Engineer: The target is a bacterial Peptidase M15C domain-containing protein: MDYFDRTILPKKSEMNPGVSSPKNTFMKEILGEPVVGGKYDPNGHGTPINNPVFKEQTATLDVGPFKATGLKVALASLIKVMTAVQHSQPELYKILRSDGMLVARFTKIRQPDGSLKIGPGISNHSWGTAIDIKLLEVTDRQGDGKVLRGLLALSPFFSQFGWYWGAEFPVEDSMHFEVSQEQLAKWNSAGLLKK

The starting minibinder is: MRFSREFFEDGRGLREFQRRGLIPAFNRFLDADDDEESLDRVFEEVASFPFESAELFLDFLEFLGFPSPAFKRFVRRLRRLVDRRR

Structure prediction before any mutation:
């Protein structure tokens, strides 16, 4: 399999069974605001996190193929994902790279004309529960209805552990994987999150 | 032997976890959530490890420092075990 080849996305009805992308109100309820006062950079760049209760739940940790900074329980879950990839598809594992995990910012959604719409939503990257994956230095284009075969192959491993694949977004983002609202609710009920 | 924060941050900790066969137990720990019966089974598994493996497991959990009361009880129990064997 050539992981750098592009293929047609699966039907959206086949993606993310039983899991949903967490809404901002839910994230604030379980983890608080990463940036106190909600004063994110208006141009969509990262803003330093400053909520001390949230910040102490973050870490920098090598998760196998790369180092990431994110929510501690999400990093631990990512170790599970990457361990499964390493065992089942070791050649895919070797080419996985991070394109960012914890970045407190507005959403950025590519428009048909190539421009970016900034906000008003807050990216789930702001809570360190979302990660963008590239294959070596190769990124996937948002919104073109196709996906790198390596990202398609990667997606079941994330789904196995309760992550949501951004390929189902209205403007698909096939590099983006985030912990689902359902998985976060389970962690919250188990006392693994603090506000 | 105590493992530093940098040891876990730079990947040496995860590689040592893999080399010692600790990943399955770590996954079972995470999957236990707040279920004390499941955590008891994980504790018995970890208690059967060679001393340095149990010490490494403890140190990684202390590095992570999860806020769960059930996980904190597990860590305190494991710390007592490791301390007795020093």
């Amino acid at each position: 399999m050539d992981y750098f080849d592009r293929t047609i996305l699966p039907k959206k009805s086949e993606m993310n069974p039983g899991v949903s992308s967490p809404k901002n109100t839910f994230m604030k309820e379980i983890l608080g605001e990463p940036v106190v006062g909600g004063k994110y950079d208006p141009n969509g760049h990262g803003t330093p996190i400053n909520n001390p209760v949230f910040k102490e739940q973050t870490a920098t940790l090598d998760v196998g193929p790369f180092k990431a900074t994110g929510l501690k329980v999400a990093l631990a879950s990512l170790i599970k994902v990457m361990t499964a990839v390493q065992h089942s598809q070791p050649e895919l594992y070797k080419i996985l790279r991070s394109d960012g995990m914890l970045v407190a910012r507005f959403t950025k959604i590519r428009q048909p004309d190539g421009s970016l719409k900034i906000g008003p939503g807050i990216s789930n990257h702001s809570w360190g529960t979302a990660i963008d994956i590239k294959l070596l230095e190769v990124t996937d284009r948002q919104g073109d209805g196709k996906v790198l075969r390596g990202l398609l192959a990667l997606s079941p491993f994330f789904s196995q552990f309760g992550w949501y694949w951004g390929a189902e977004f209205p403007v698909e983002d096939s590099m983006h994987f985030e912990v689902s609202q359902e998985q976060l609710a389970k962690w919250n009920s188990a006392g693994l999150l603090k506000k | 032997m105590r493992f530093s924060r940098e040891f876990f941050e730079d990947g040496r900790g995860l590689r040592e976890f893999q080399r010692r066969g600790l990943i399955p137990a770590f996954n079972r720990f995470l999957d236990a959530d707040d279920d004390e019966e499941s955590l008891d089974r994980v504790f018995e598994e970890v208690a059967s490890f060679p001393f340095e493996s149990a010490e490494l497991f403890l140190d990684f959990l202390e590095f992570l420092g999860f806020p769960s009361p059930a996980f904190k009880r597990f860590v305190r129990r494991l710390r007592r075990l490791v301390d007795r064997r020093r």

Analyst: Every structure and every effect on binding here is computed, not measured.

Engineer: What does L64F do? The binder's L64, in helix 5, has a backbone hydrogen bond to the target's K72.

Analyst: This mutant is predicted to bind far worse, and it has no reliable modelled position on the target. A backbone bond needs no particular side chain, so the ring may simply be too bulky here.

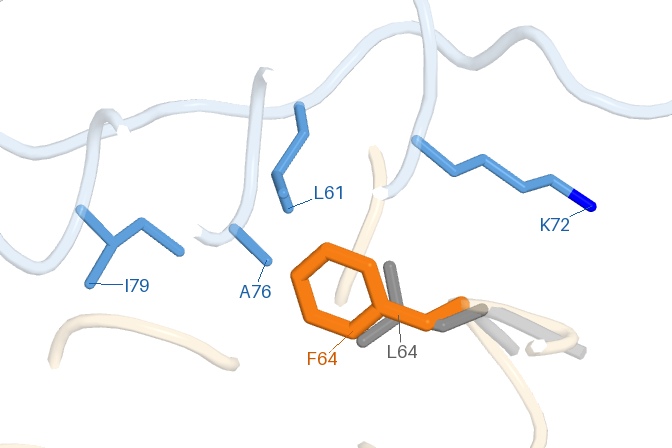
L64F, overlaid on the parent's pose near target L61, K72, A76 and I79, with the old side chain gray, the new one orange and target residues blue. Dashes in these pictures mark polar contacts in a single prediction; a bond that most other predictions lack is treated as absent in the text.

Engineer: And P67D? That loop proline lies against the target's L192, L193 and K194.

Analyst: The predicted loss is large. Aspartate only grazes the target's G191 and K194. Proline probably supplies both a nonpolar surface for the leucines and a stiff loop, and aspartate offers neither.

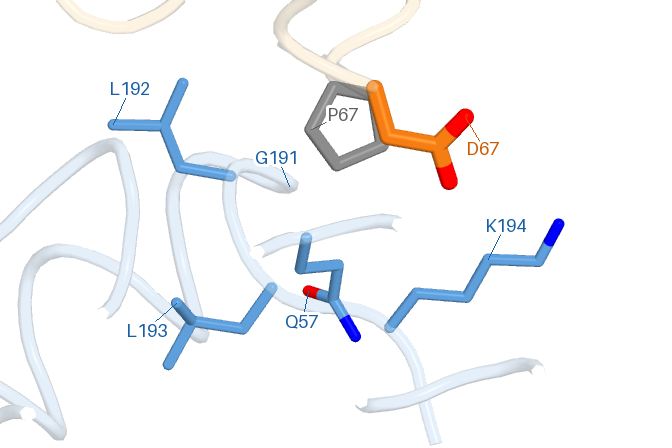
P67D with target G191, L192, L193 and K194.

Engineer: D34, in a binder loop, touches the target's A190. What about D34F?

Analyst: The modelled interaction is about the same. The ring reaches target L192 and binder F63 picks up target A59, but binder F26, D33 and P67 each lose a contact. The changes may cancel, and the starting design remains the parent.

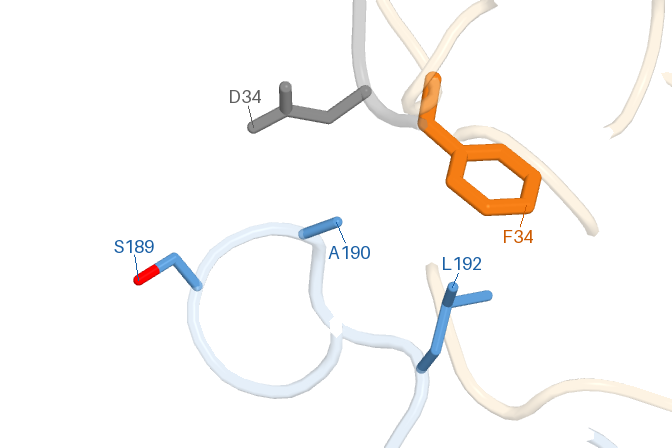
D34F with target S189, A190 and L192.

Engineer: F63Y adds a hydroxyl to a helix 5 ring that rests on the target's L61.

Analyst: It is predicted to bind worse. Tyrosine keeps that contact and adds a hydrogen bond to the backbone of target T60, so the contacts don't explain the loss. Perhaps the bond fails to repay the cost of taking the hydroxyl out of water.

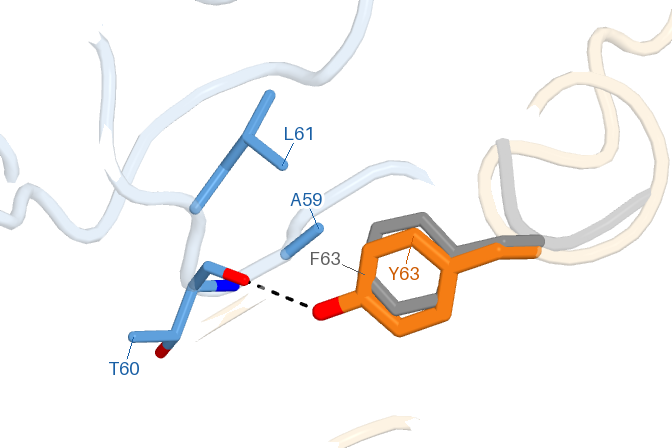
F63Y with target A59, T60 and L61.

Engineer: In binder helix 3, L30 meets the target's A76. How does L30W fare?

Analyst: The modelled interaction gets weaker. Tryptophan spreads over target V73, A76, K80 and W187, and binder F63 gains contacts. However, binder Q18 loses its hydrogen bond to target Q86, and binder D33 and F71 lose their packing. So large a ring may push the rest of the binder out of place.

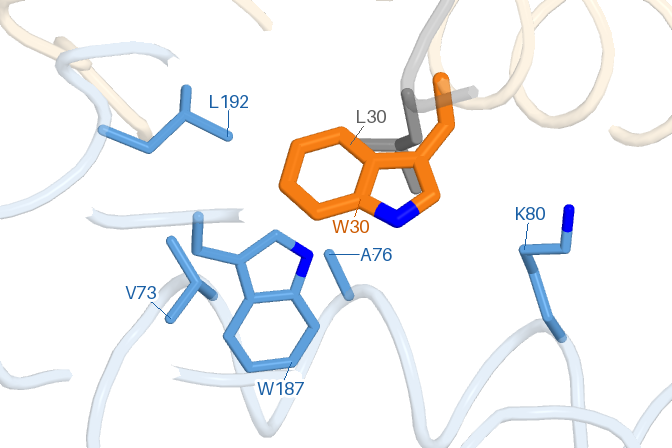
L30W with target V73, A76, K80 and W187.

Engineer: D33 is on the same helix, against the target's A190. What does D33L do?

Analyst: It brings a predicted gain and becomes the parent. Leucine settles against target L192, which binder F71 no longer contacts, and binder F63 reaches target A59. A nonpolar side chain probably suits this leucine-bearing target loop better than a charged one.

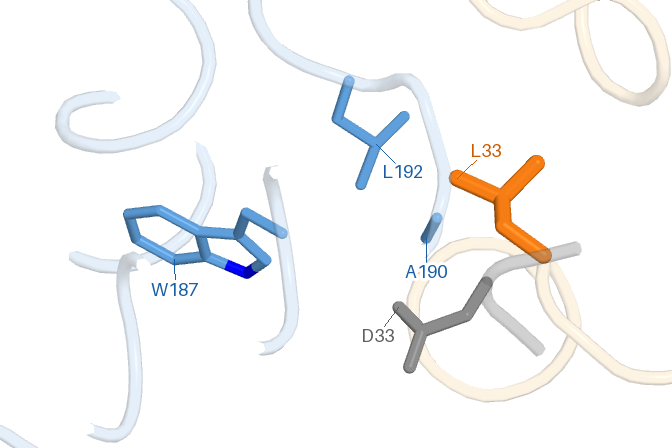
D33L with target W187, A190 and L192.

Engineer: What about D10T? The binder's D10, in helix 1, only brushes the target's D62.

Analyst: Against the D33L parent, it is predicted to bind worse. Threonine is just as peripheral. Binder I23 gains target T83, but the bond between the backbones of binder E9 and target D62 disappears. The substitution may shift the local backbone that presents that bond.

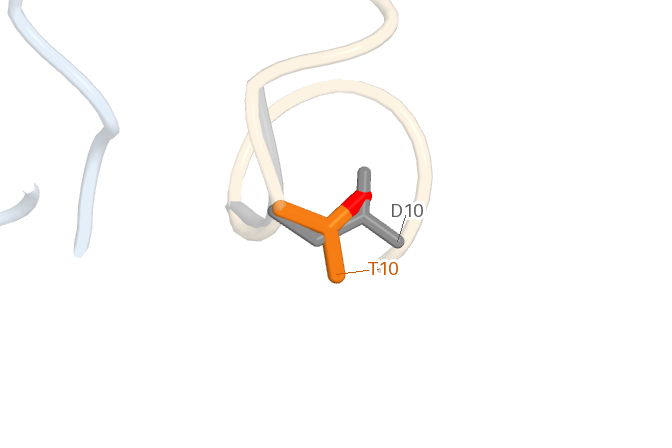
D10T, with no target residue near enough to be drawn.

Engineer: F26I replaces a helix 3 ring that sits against the target's A76.

Analyst: That gives a predicted loss. Isoleucine makes no lasting contact with the target. Binder E9 and Q18 also lose their hydrogen bonds, and binder L14 leaves target I79. Such scattered effects suggest that the ring helps hold the binder's helices in position.

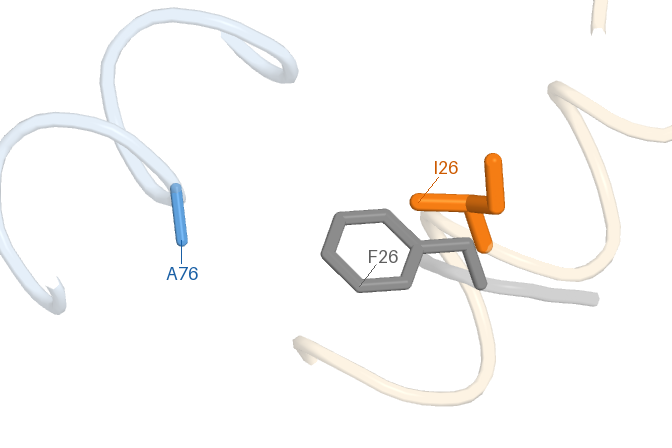
F26I with target A76.

Engineer: The binder's E9, in helix 1, touches target T60 and bonds backbone to backbone with target D62. What happens with E9P?

Analyst: The modelled interaction weakens. Proline still touches T60, and binder I23 gains target T83, but the D62 bond is gone. Proline lacks an amide hydrogen and restricts the backbone, either of which could break that pairing.

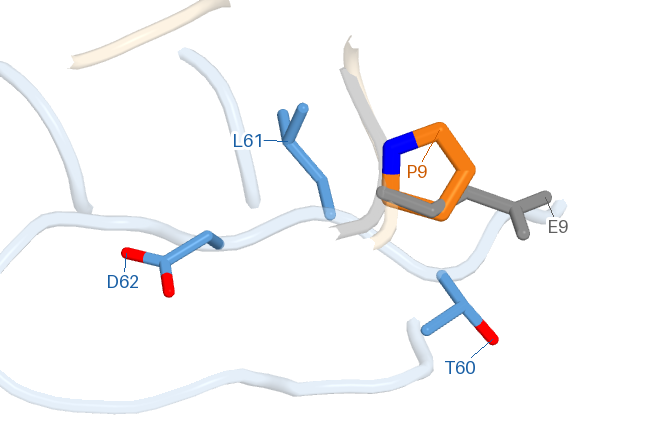
E9P with target T60, L61 and D62.

Engineer: And F60E? This helix 5 phenylalanine contacts the target's L61 and I79.

Analyst: The mutant is predicted to bind much worse. Glutamate hardly reaches L61, binder E9 loses its hold on target T60 and D62, and binder Q18 loses its bond to target Q86. A charge is probably costly in this nonpolar patch, and removing the ring may unsettle the surrounding interface.

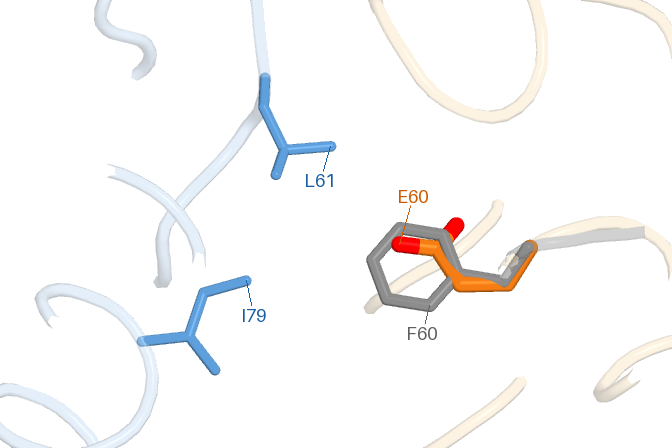
F60E with target L61 and I79.

Engineer: G11Y puts a ring on a binder loop glycine that skims the target's D62.

Analyst: The modelled interaction gets far weaker. Tyrosine contacts the target's D62 and F66, and other contacts appear, including a backbone bond from binder E9 to target K67. But E9 loses its pairing with D62, and binder L14 leaves target I79. The loop may need glycine's small size or backbone freedom.

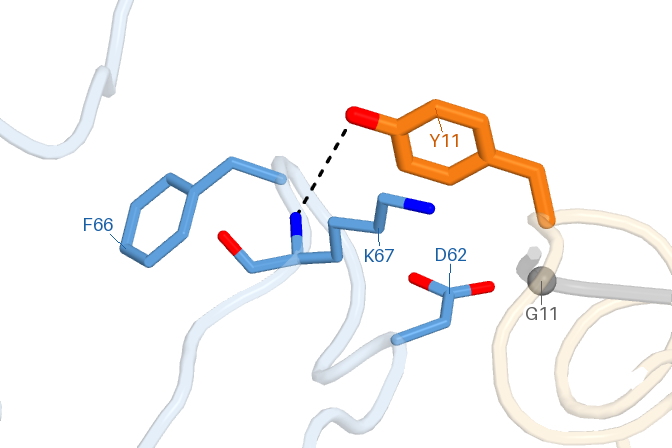
G11Y with target D62, F66 and K67.

Engineer: The binder's N27, in helix 3, lies against target K80. What does N27F do?

Analyst: It is predicted to bind better, so the parent now carries D33L/N27F. The ring covers target I79, K80 and T83, with no contacts lost elsewhere. Isoleucine, the lysine's carbon chain and the threonine's methyl group likely form a surface that suits phenylalanine better than a small amide.

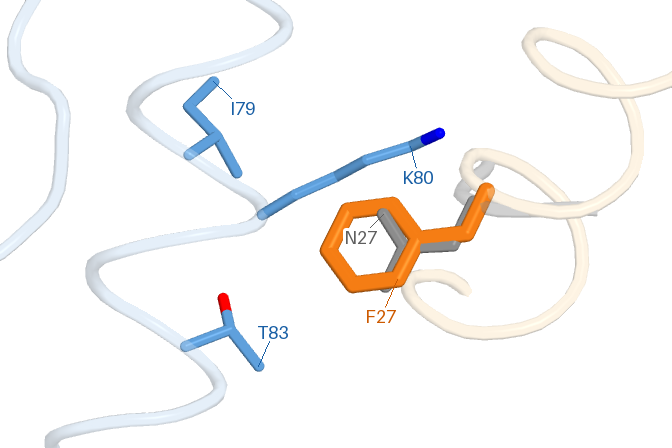
N27F with target I79, K80 and T83.

Engineer: How about S68N? This loop serine touches the target's G191, and their backbones share a hydrogen bond.

Analyst: Predicted binding is essentially unchanged, and the parent keeps serine. Asparagine preserves both interactions and also touches target L192. The backbone bond, which either residue can make, is probably what matters.

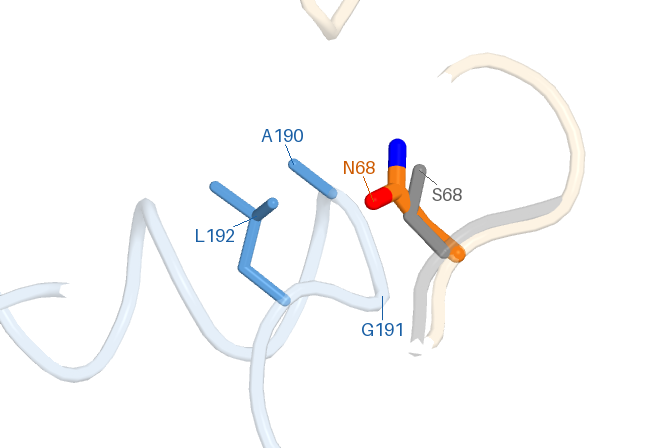
S68N with target A190, G191 and L192.

Engineer: In this parent, binder L30 contacts target A76 and K80. What about L30F?

Analyst: There is no clear predicted gain or loss, so leucine stays. The ring adds target V73, S77 and W187, and binder F26 touches target A76. Phenylalanine seems to fit without the disruption seen with tryptophan in the starting design, but its wider reach brings no evident benefit.

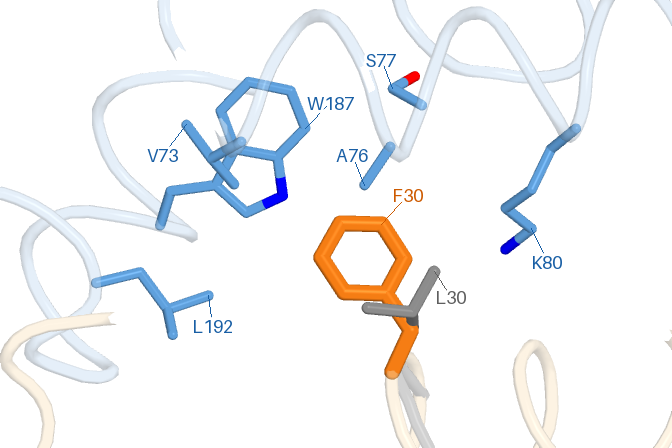
L30F with target V73, A76, S77, K80 and W187.

Engineer: L64A shortens the binder residue whose backbone bonds to target K72.

Analyst: The result is a large predicted loss, although alanine keeps that bond. Binder F26 gains target A76 while binder L30 loses it, and the hydrogen bonds from binder F8 to target D62 and binder Q18 to target Q86 vanish. Since phenylalanine also fares badly, leucine probably fills a closely sized space that supports the interface.

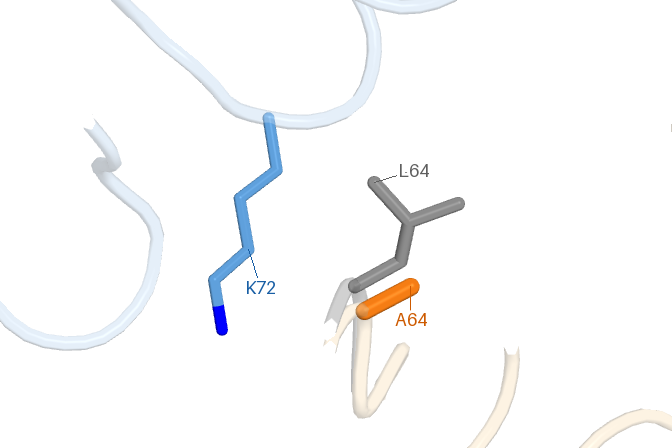
L64A with target K72.

Engineer: E9Q removes the charge from the binder residue that touches target T60 and pairs with the backbone of target D62.

Analyst: The modelled interaction holds about level, and the parent is unchanged. Glutamine keeps both contacts, though neighbouring binder F8 loses its own backbone bond to D62. Taken with the proline result, this suggests that position 9 depends on its backbone more than its charge.

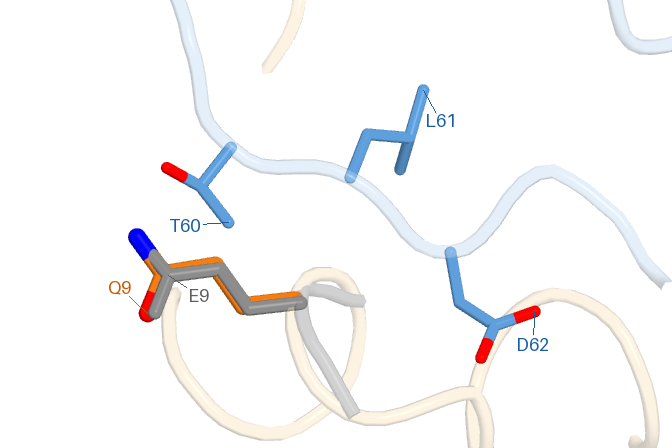
E9Q with target T60, L61 and D62.

Engineer: And F27W? The binder's F27 covers target I79, K80 and T83.

Analyst: This mutant is predicted to bind worse. Tryptophan keeps K80 and T83 and reaches target F161, but it gives up I79, and binder F8 loses its bond to target D62. The larger ring seems to sit differently, leaving part of the patch that phenylalanine covers.

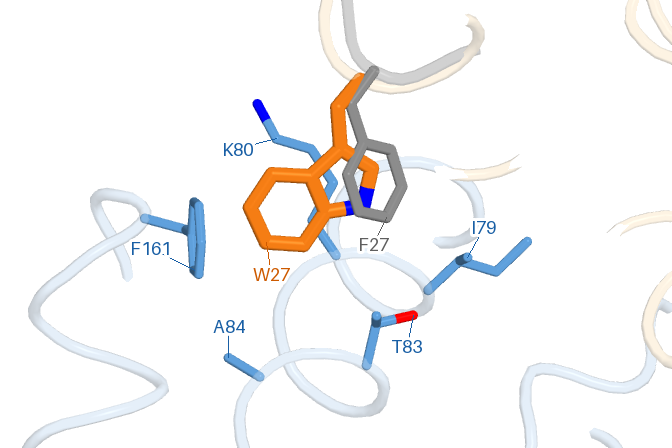
F27W with target I79, K80, T83 and F161.

Engineer: Which design comes out best overall?

Analyst: N27F/D33L, which is predicted to bind far better than the start and has a confidently modelled interface. Its sequence is: MRFSREFFEDGRGLREFQRRGLIPAFFRFLDALDDEESLDRVFEEVASFPFESAELFLDFLEFLGFPSPAFKRFVRRLRRLVDRRR

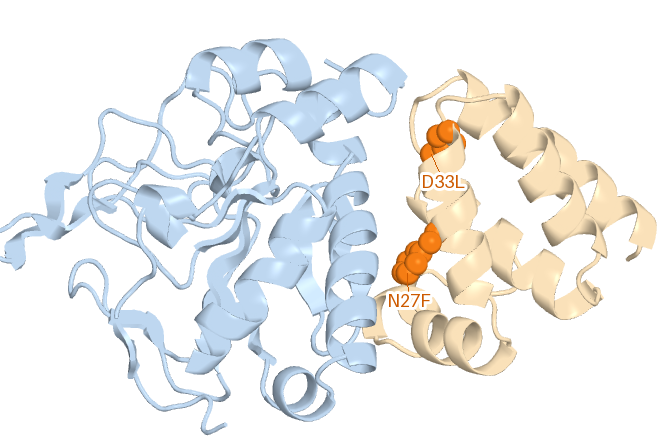
The final complex, with the target pale blue, the binder pale orange and the side chains of N27F/D33L as orange spheres.

Engineer: So what does this target want from a binder?

Analyst: The predictions favor nonpolar side chains of well-matched size. On the binder, that means phenylalanine at 27 for target I79, K80 and T83, leucine at 33 for target L192, and phenylalanines at 60 and 63 around target L61. They also favor keeping binder F26, L64 and P67, while position 30 accepts leucine or phenylalanine. Binder L14 against target V63 and I79, and binder F66 against target K72, V73 and L192, add further packing, though neither is varied here.

Backbone hydrogen bonds link binder positions 8 and 9 to target D62, 64 to target K72, and 68 to target G191. Positions 9 and 68 tolerate similar polar side chains, and the predictions favor leaving the nearby binder D10 and G11 alone. Binder Q18 bonds to target Q86, and binder D31 forms a salt bridge with target K80, although neither is tested directly.

On the binder, the predictions argue against acidic residues at 60 or 67, proline at 9, tyrosine at 11 or 63, tryptophan at 27 or 30, and either shrinking or enlarging L64. Extra contacts alone do not ensure a predicted gain, especially when they come at the expense of the existing hydrogen bonds.